A tyrosine on the last helix of the target, close in space to a patch of alanine, glycine and isoleucine, marks this site on a putative Campylobacter antitoxin. All structures and binding effects here are computed and would need confirming by experiment.

Target sequence: MYNKRNLQRLELISKKIDAIQQICKIGVEKALADELRDRPAIIMHLISCNEQLQKIQDSGDIDILSIFAPSDIAGFRGIRNASAHDYEGLNLAIVQSVVSDYLPSIKQNIDKFLKNKI

Starting minibinder, 91 residues: SNYEFEEKMFEIIEEEAGGDAEKIIILKIIFVRKIRLLQEKLGVDEEKVLELFKKQVRAFMEKSKGLSPSESYKLAKELKEKAKKEIEALA

This is the structural model for those sequences.
């Protein structure tokens, strides 16, 4: 059983991942080296994704939550936990790993789930 | 529910890392997803994979003493590749 609000949250996460992937067309490392524009934008989009995921978790929607592996959730949570600290190298390494290794499959899984809605 | 294997790896990380939040984050993000996908692809016995994983987590905790977060991240990536090769050898 799908909550319409949670479907909208998934759509927003997918759109935010699209935005990150668009920014990273020049290469993830190159995008993250841009301290003024691309890096802040990537991080802000990731934080927004985590906020939407948290709202889905708070709603208790087990079926929608099953889209995400525990490591997917840990990846988003790790971005938020690290962003408020002076661990610059760790923050960037976490962001790079999430963008490169996690987001493609997360987006594929979200989009597959949403297609079943149609 | 199909992620019980990742939960077991998380438990190992929590036990071995002793509350070191930075190292817990590194291990969860670098190791867990890659090792789950490899085990699924190769169909190797889950308990044997968990034993190899635990050994690499312990090696990480020992070898990362005194390292910066950036150095620890690089070490974790190296140990992940070693674990991958050991798991492939089980197939």
């Amino acid at each position: 059983m799908y909550n319409k609000r949670n479907l909208q949250r998934l759509e927003l996460i997918s759109k935010k991942i699209d935005a990150i992937q668009q920014i990273c067309k020049i290469g993830v490392e190159k995008a993250l080296a841009d301290e003024l524009r691309d890096r802040p934008a990537i991080i802000m989009h990731l934080i927004s994704c985590n906020e939407q995921l948290q709202k889905i978790q708070d709603s208790g929607d087990i079926d929608i939550l099953s889209i995400f592996a525990p490591s997917d959730i840990a990846g988003f949570r790790g971005i938020r936990n690290a962003s408020a600290h002076d661990y610059e190298g760790l923050n960037l390494a976490i962001v790079q790993s999430v963008v490169s290794d996690y987001l493609p499959s997360i987006k594929q899984n979200i989009d597959k789930f949403l297609k079943n809605k149609i | 529910s199909n992620y019980e294997f990742e939960e077991k790896m998380f438990e190992i990380i929590e036990e071995e890392a002793g509350g070191d939040a930075e190292k817990i984050i590194i291990l969860k993000i670098i190791f867990v997803r890659k090792i789950r996908l490899l085990q699924e692809k190769l169909g190797v016995d889950e308990e044997k994979v968990l034993e190899l994983f635990k050994k690499q987590v312990r090696a990480f905790m020992e070898k990362s003493k005194g390292l910066s977060p950036s150095e620890s991240y690089k070490l974790a990536k190296e140990l992940k590749e070693k674990a991958k090769k050991e798991i492939e050898a089980l197939a």

The first step combined the binder mutations Y3R and R33Y. Tyr3, in helix 1, had rested on target Phe68, Ala69 and Pro70; Arg33, in helix 2, lay against target Tyr102 and hydrogen-bonded to Ser105 and the Asp101 backbone. The prediction was a large setback. No reliable binding pose emerged, so neither mutation could be singled out.

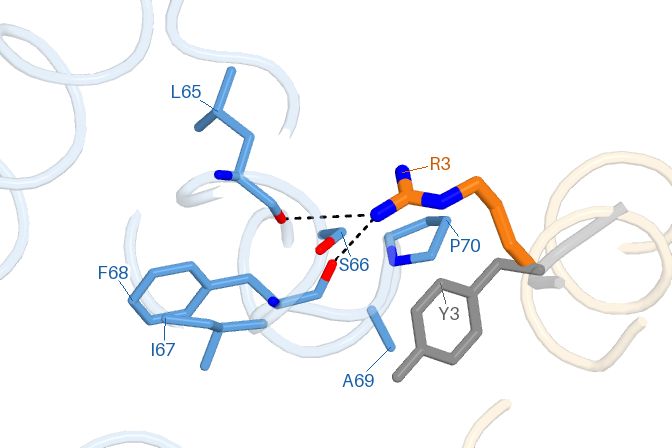
Y3R near target Phe68, Ala69 and Pro70, with the old side chain gray, the new one orange and target residues blue. In every panel, a dashed line is a polar contact in that particular model; the discussion ignores those that don't recur across predictions.

Step 2 made I25E and F53V. Ile25, in helix 2, had grazed target Gly78 and Ile94, while Phe53, in helix 3, had no lasting contact. Predicted binding was enhanced, making this the running best. Glu25 only brushed target Arg77 and Gly78, but binder Tyr73 gained packing on target Leu90 and Ile94, and binder Ser70 bonded to that leucine's backbone. Attraction to Arg77 or a resettled helix bundle might explain it.

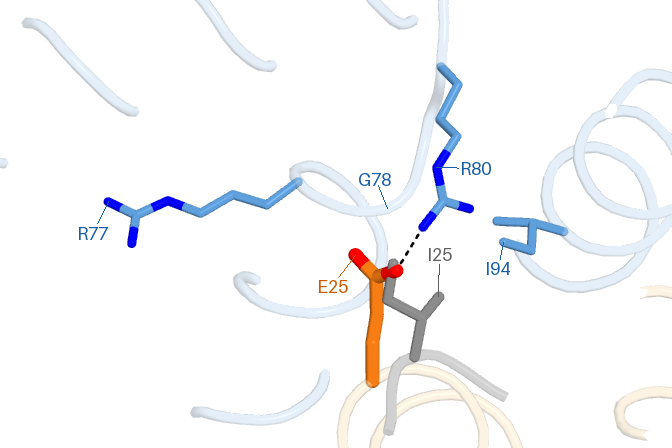
I25E beside target Arg77, Gly78, Arg80 and Ile94.

Step 3 paired F10W, where helix 1 met target Pro70 and Ser71, with E25R near target Arg77. Modelled affinity was reduced. Trp10 reached target Ala74, but binder Tyr3 and Glu6 lost contacts. The larger ring may have displaced helix 1, and the charge reversal may have added repulsion.

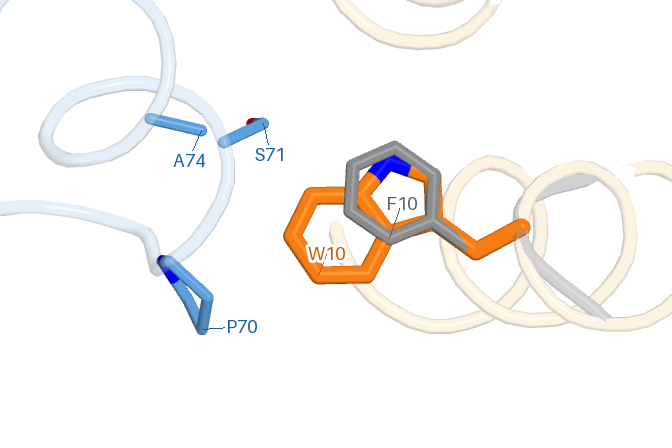
F10W with target Pro70, Ser71 and Ala74, the old binder laid onto the new pose.

Step 4 tried R33E and K34L, replacing binder residues that formed salt bridges with target Asp72 and Asp101, respectively. This was a major computed setback. No convincing pose remained, plausibly because both bridges were removed and a carboxylate was offered to an acidic patch.

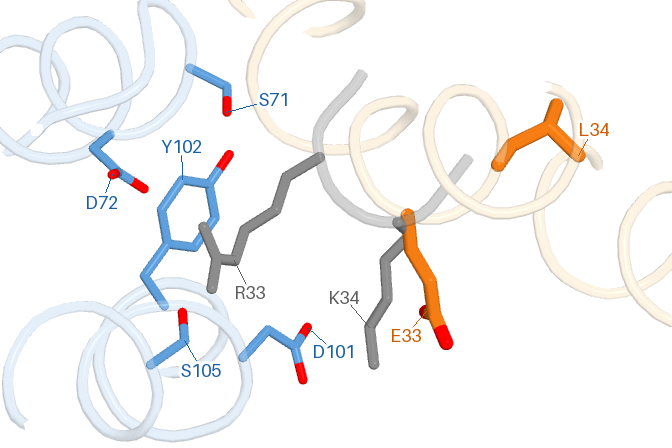
R33E and K34L laid onto the earlier pose, near target Asp72, Asp101 and Tyr102.

Step 5 combined F10W with E25Q, again at the contacts with target Pro70, Ser71 and Arg77. Severe impairment of binding was predicted. Trp10 once more reached target Ala74 while binder Tyr3 and Glu6 lost contacts, suggesting that the extra bulk cost its neighbours their fit.

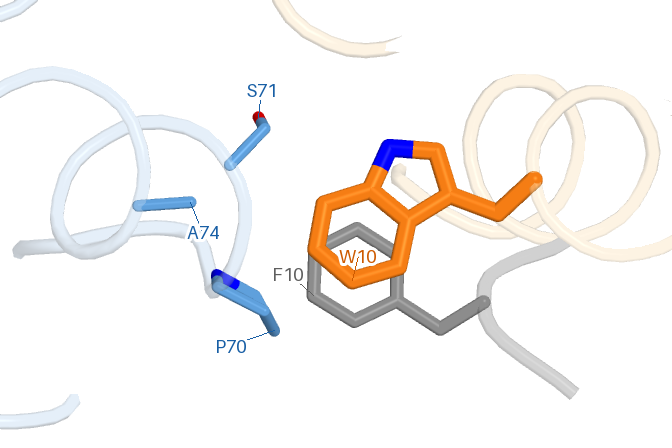
F10W against target Pro70, Ser71 and Ala74.

Step 6 brought E7K, at a glancing contact with target Pro70, and R33L, removing the arginine bonded to target Asp72, Asp101 and Ser105. Expected affinity was essentially unchanged, and the running best stayed. Leu33 packed against target Asp101 and Tyr102, so nonpolar contact may substitute for the polar network, unless Lys7 compensated.

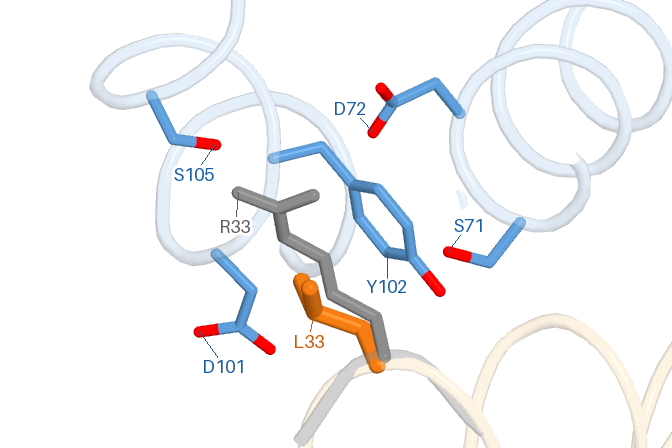
R33L among target Asp72, Asp101, Tyr102 and Ser105.

Step 7 made E25S, near target Arg77, and I29S, where helix 2 covered target Ala74, Gly75, Ile94 and Tyr102. The modelled result was a large setback. Ser29 kept the backbone hydrogen bond to target Tyr102 but none of the packing. Serine was probably too small and polar for this surface.

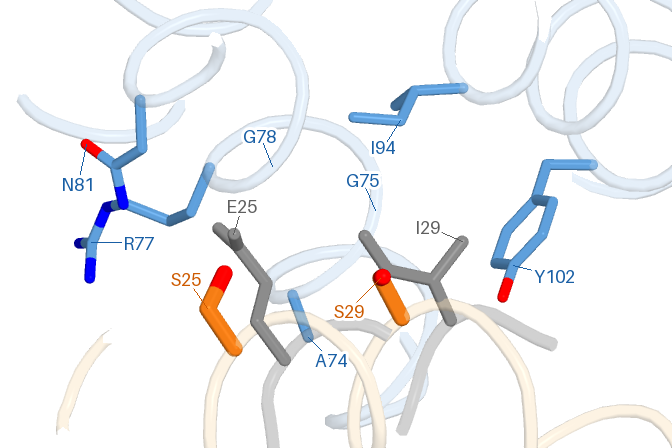
I29S and E25S with target Ala74, Gly75, Arg77, Ile94 and Tyr102.

Step 8 used I29L on the same patch and K34R at the salt bridge to target Asp101. Predicted binding was badly impaired. Arg34 preserved the bridge, whereas Leu29 lost packing on target Ala74 and Tyr102. Since leucine and isoleucine differ only in branching, shape seemed to matter here.

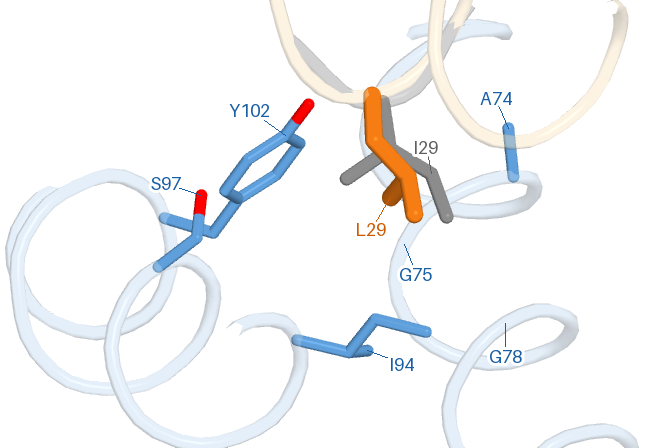
I29L facing target Ala74, Gly75, Ile94 and Tyr102.

Step 9 introduced I30F and S70L. Ile30, in helix 2, had just reached target Ser97; Ser70, in helix 4, bonded to the backbone of target Leu90. Computed affinity improved, and both mutations joined the running best. Phe30 spread over target Leu90, Ala93, Ile94 and Ser97, while Leu70 skimmed the adjacent loop. The ring probably filled underused space, outweighing some packing lost elsewhere on helix 2.

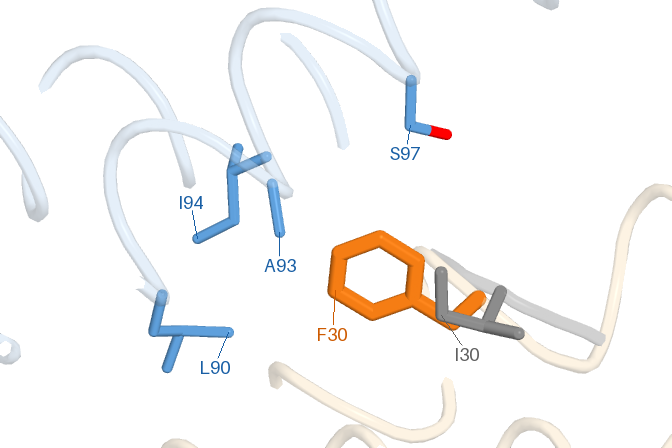
I30F with target Leu90, Ala93, Ile94 and Ser97.

Step 10 tried P69Y and L70H, at helix 4 residues lightly touching the target loop from Tyr87 to Leu90. The prediction was a setback. Tyr69 settled on target Leu90, but binder Tyr73 lost its hold there, so one contact may simply have displaced another.

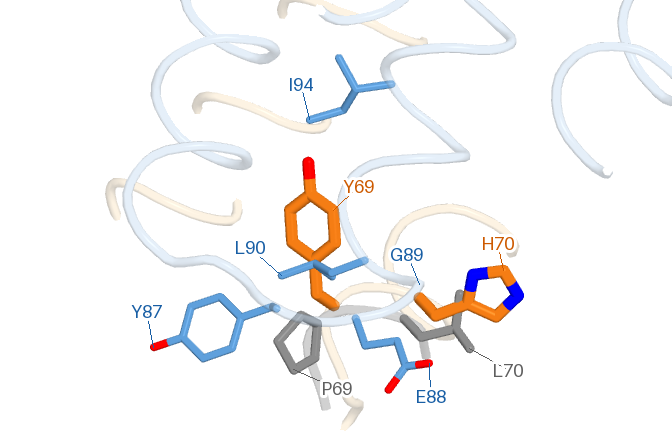
P69Y and L70H along target Tyr87, Glu88, Gly89 and Leu90.

Step 11 combined F10S and E25N. By then Phe10 covered target Pro70, Ser71 and Ala74, and Glu25 hydrogen-bonded to target Asn81. A steep loss of modelled binding followed. Neither replacement kept a stable contact, presumably because both were too short.

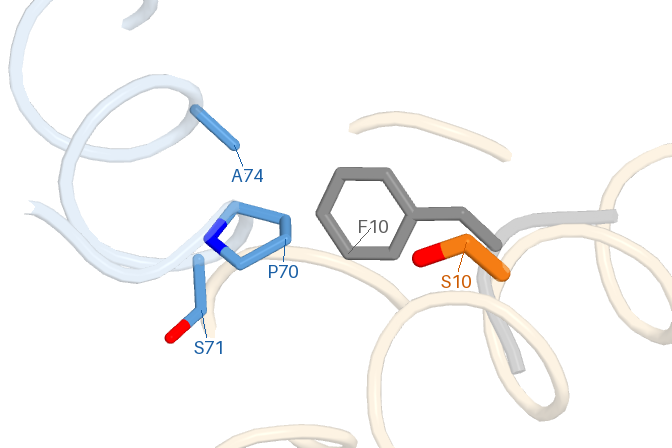
F10S opposite target Pro70, Ser71 and Ala74.

Step 12 made K28F and Y73F. Lys28 had brushed target Ser71, Ala74 and Tyr102; Tyr73, in helix 4, lay on target Leu90 and Ala93. Predicted affinity fell sharply. Phe73 kept that packing, but binder Phe10 and Ile29 both lost target Ala74, and Ile29 also lost target Gly75. Phe28 may have crowded them while contributing little itself.

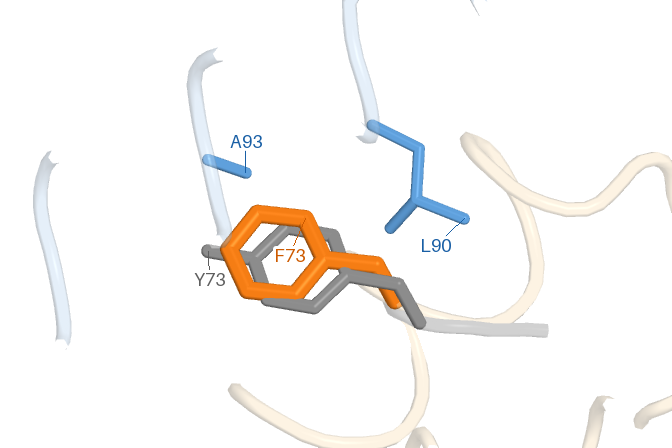
Y73F beside target Leu90 and Ala93.

Step 13 paired E25Y, at the hydrogen bond to target Asn81, with P69I, at a faint contact with target Tyr87 and Leu90. It amounted to a large computed setback. Tyr25 packed on target Arg77 and Ile69 on target Leu90, but perhaps neither repaid the loss of a negative charge or of proline's rigidity.

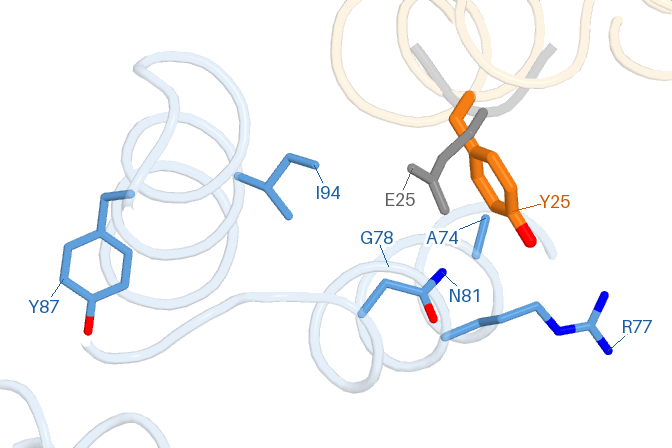
E25Y near target Arg77, Gly78 and Asn81.

Step 14 applied P69R and Y73F to the proline near target Tyr87 and the tyrosine on target Leu90 and Ala93. Binding was expected to weaken. Arg69 packed against target Tyr87 and Leu90, and Phe73 retained its partners, so the contacts did not explain the result.

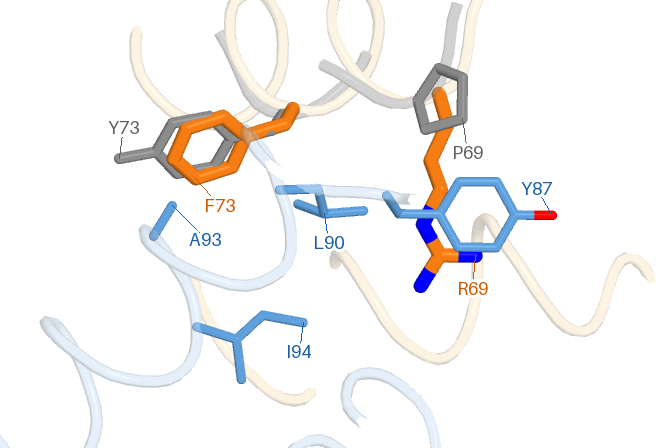
Y73F and P69R with target Tyr87, Leu90 and Ala93.

Step 15 made I29M, over target Ala74, Gly75 and Ile94, and L70P, at the fringe of the target loop. Modelled affinity was greatly reduced. Met29 traded target Ala74 and Gly75 for Gly78, Pro70 met target Tyr87, and binder Phe30 lost target Ala93. Flexible methionine may have fitted poorly, or the proline may have strained helix 4.

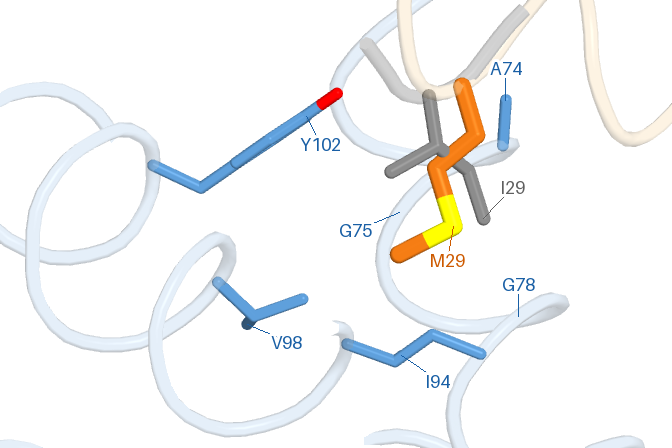
I29M among target Ala74, Gly75, Gly78 and Ile94.

Step 16 introduced E22Q and E81D. Glu22, in helix 2, had grazed target Tyr87; binder Glu81, in helix 4, had no persistent contact. The prediction was an improvement, giving a new running best. Gln22 packed on target Leu90, Asp81 stayed uninvolved, and binder Glu25 lost its bond to target Asn81. A neutral amide probably sat more comfortably against leucine than a charge would.

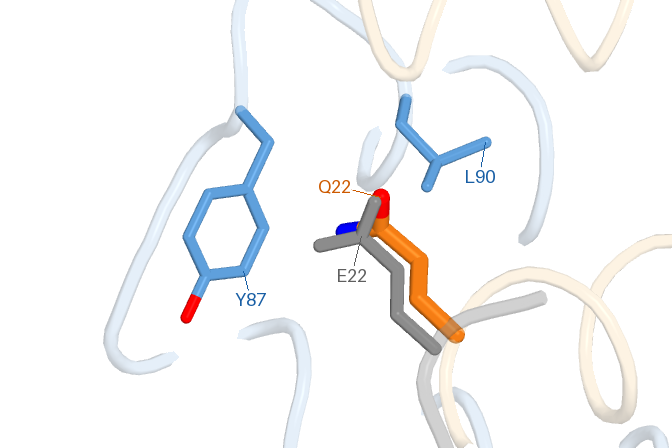
E22Q next to target Tyr87 and Leu90.

Step 17 tried R33T, within the polar network around target Tyr102, and Y73V, over target Leu90 and Ala93. Computed binding was impaired. Thr33 retained only the Tyr102 packing and Val73 scarcely reached its partners, suggesting that these shorter side chains left gaps.

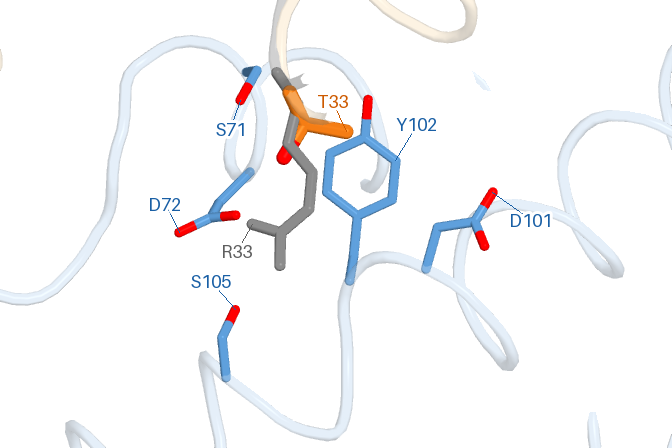
R33T with target Asp72, Asp101, Tyr102 and Ser105.

Step 18 combined F30L and L70D. Phe30 had covered target Ala93, Ile94 and Ser97, and Leu70 rested on target Gly89. Predicted affinity dropped steeply. Leu30 merely brushed target Ser97, and a new hydrogen bond from Asp70 to the backbone of target Leu90 apparently could not replace the lost packing.

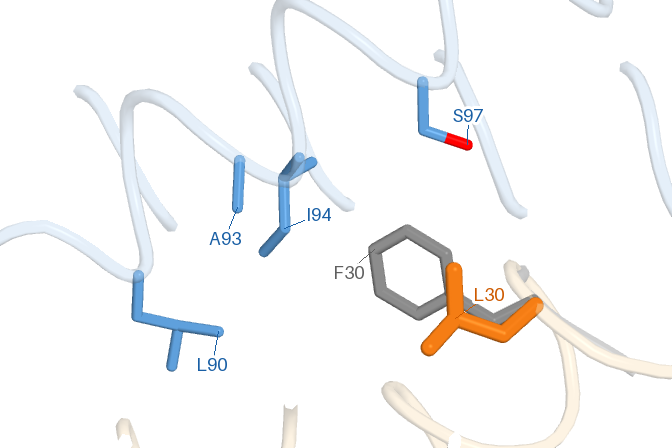
F30L facing target Leu90, Ala93, Ile94 and Ser97.

The best design overall came from step 16. It carried E22Q, I25E, I30F, F53V, S70L and E81D, and was predicted to bind far better than the start, with a confidently modelled interface.

Final sequence: SNYEFEEKMFEIIEEEAGGDAQKIEILKIFFVRKIRLLQEKLGVDEEKVLELVKKQVRAFMEKSKGLSPLESYKLAKELKDKAKKEIEALA

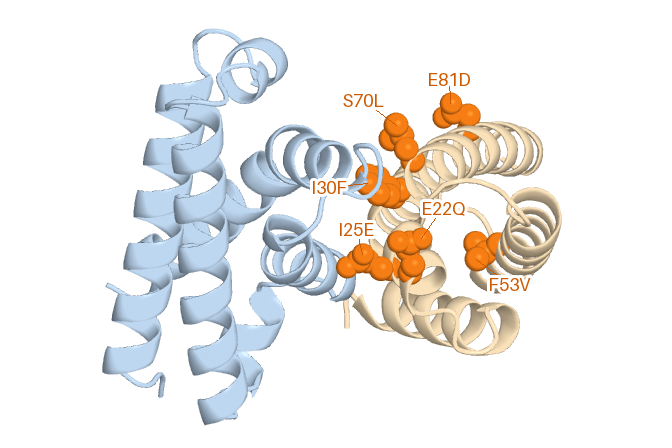
The final complex, with the target pale blue, the binder pale orange and side chains that differ from the start as orange spheres.

Because mutations came in pairs, the preferences at single positions remain inferences. At the centre, the predictions favored binder Ile29 on target Ala74, Gly75 and Ile94, with an aromatic Phe30 over target Ala93, Ile94 and Ser97. Binder Arg33 suited the acidic surroundings of target Tyr102, although leucine was tolerated in one pairing. On one flank, binder Tyr3, Glu6 and Phe10 enclosed target Pro70 and Ser71. On the other, the uncharged binder residues Gln22, Ile26, Pro69, Leu70 and Tyr73 gathered around target Gly89 and Leu90. Glutamate was favored at binder position 25, near target Arg77, despite its sparse contacts.

The predictions argued against reshaping binder Ile29, shrinking Phe30, making Phe10 larger or smaller, or replacing the basic pair at 33 and 34 with a net negative charge. Every variant replacing binder Pro69 or Tyr73 also fared worse, and an extra contact at the rim was often not enough to raise predicted affinity.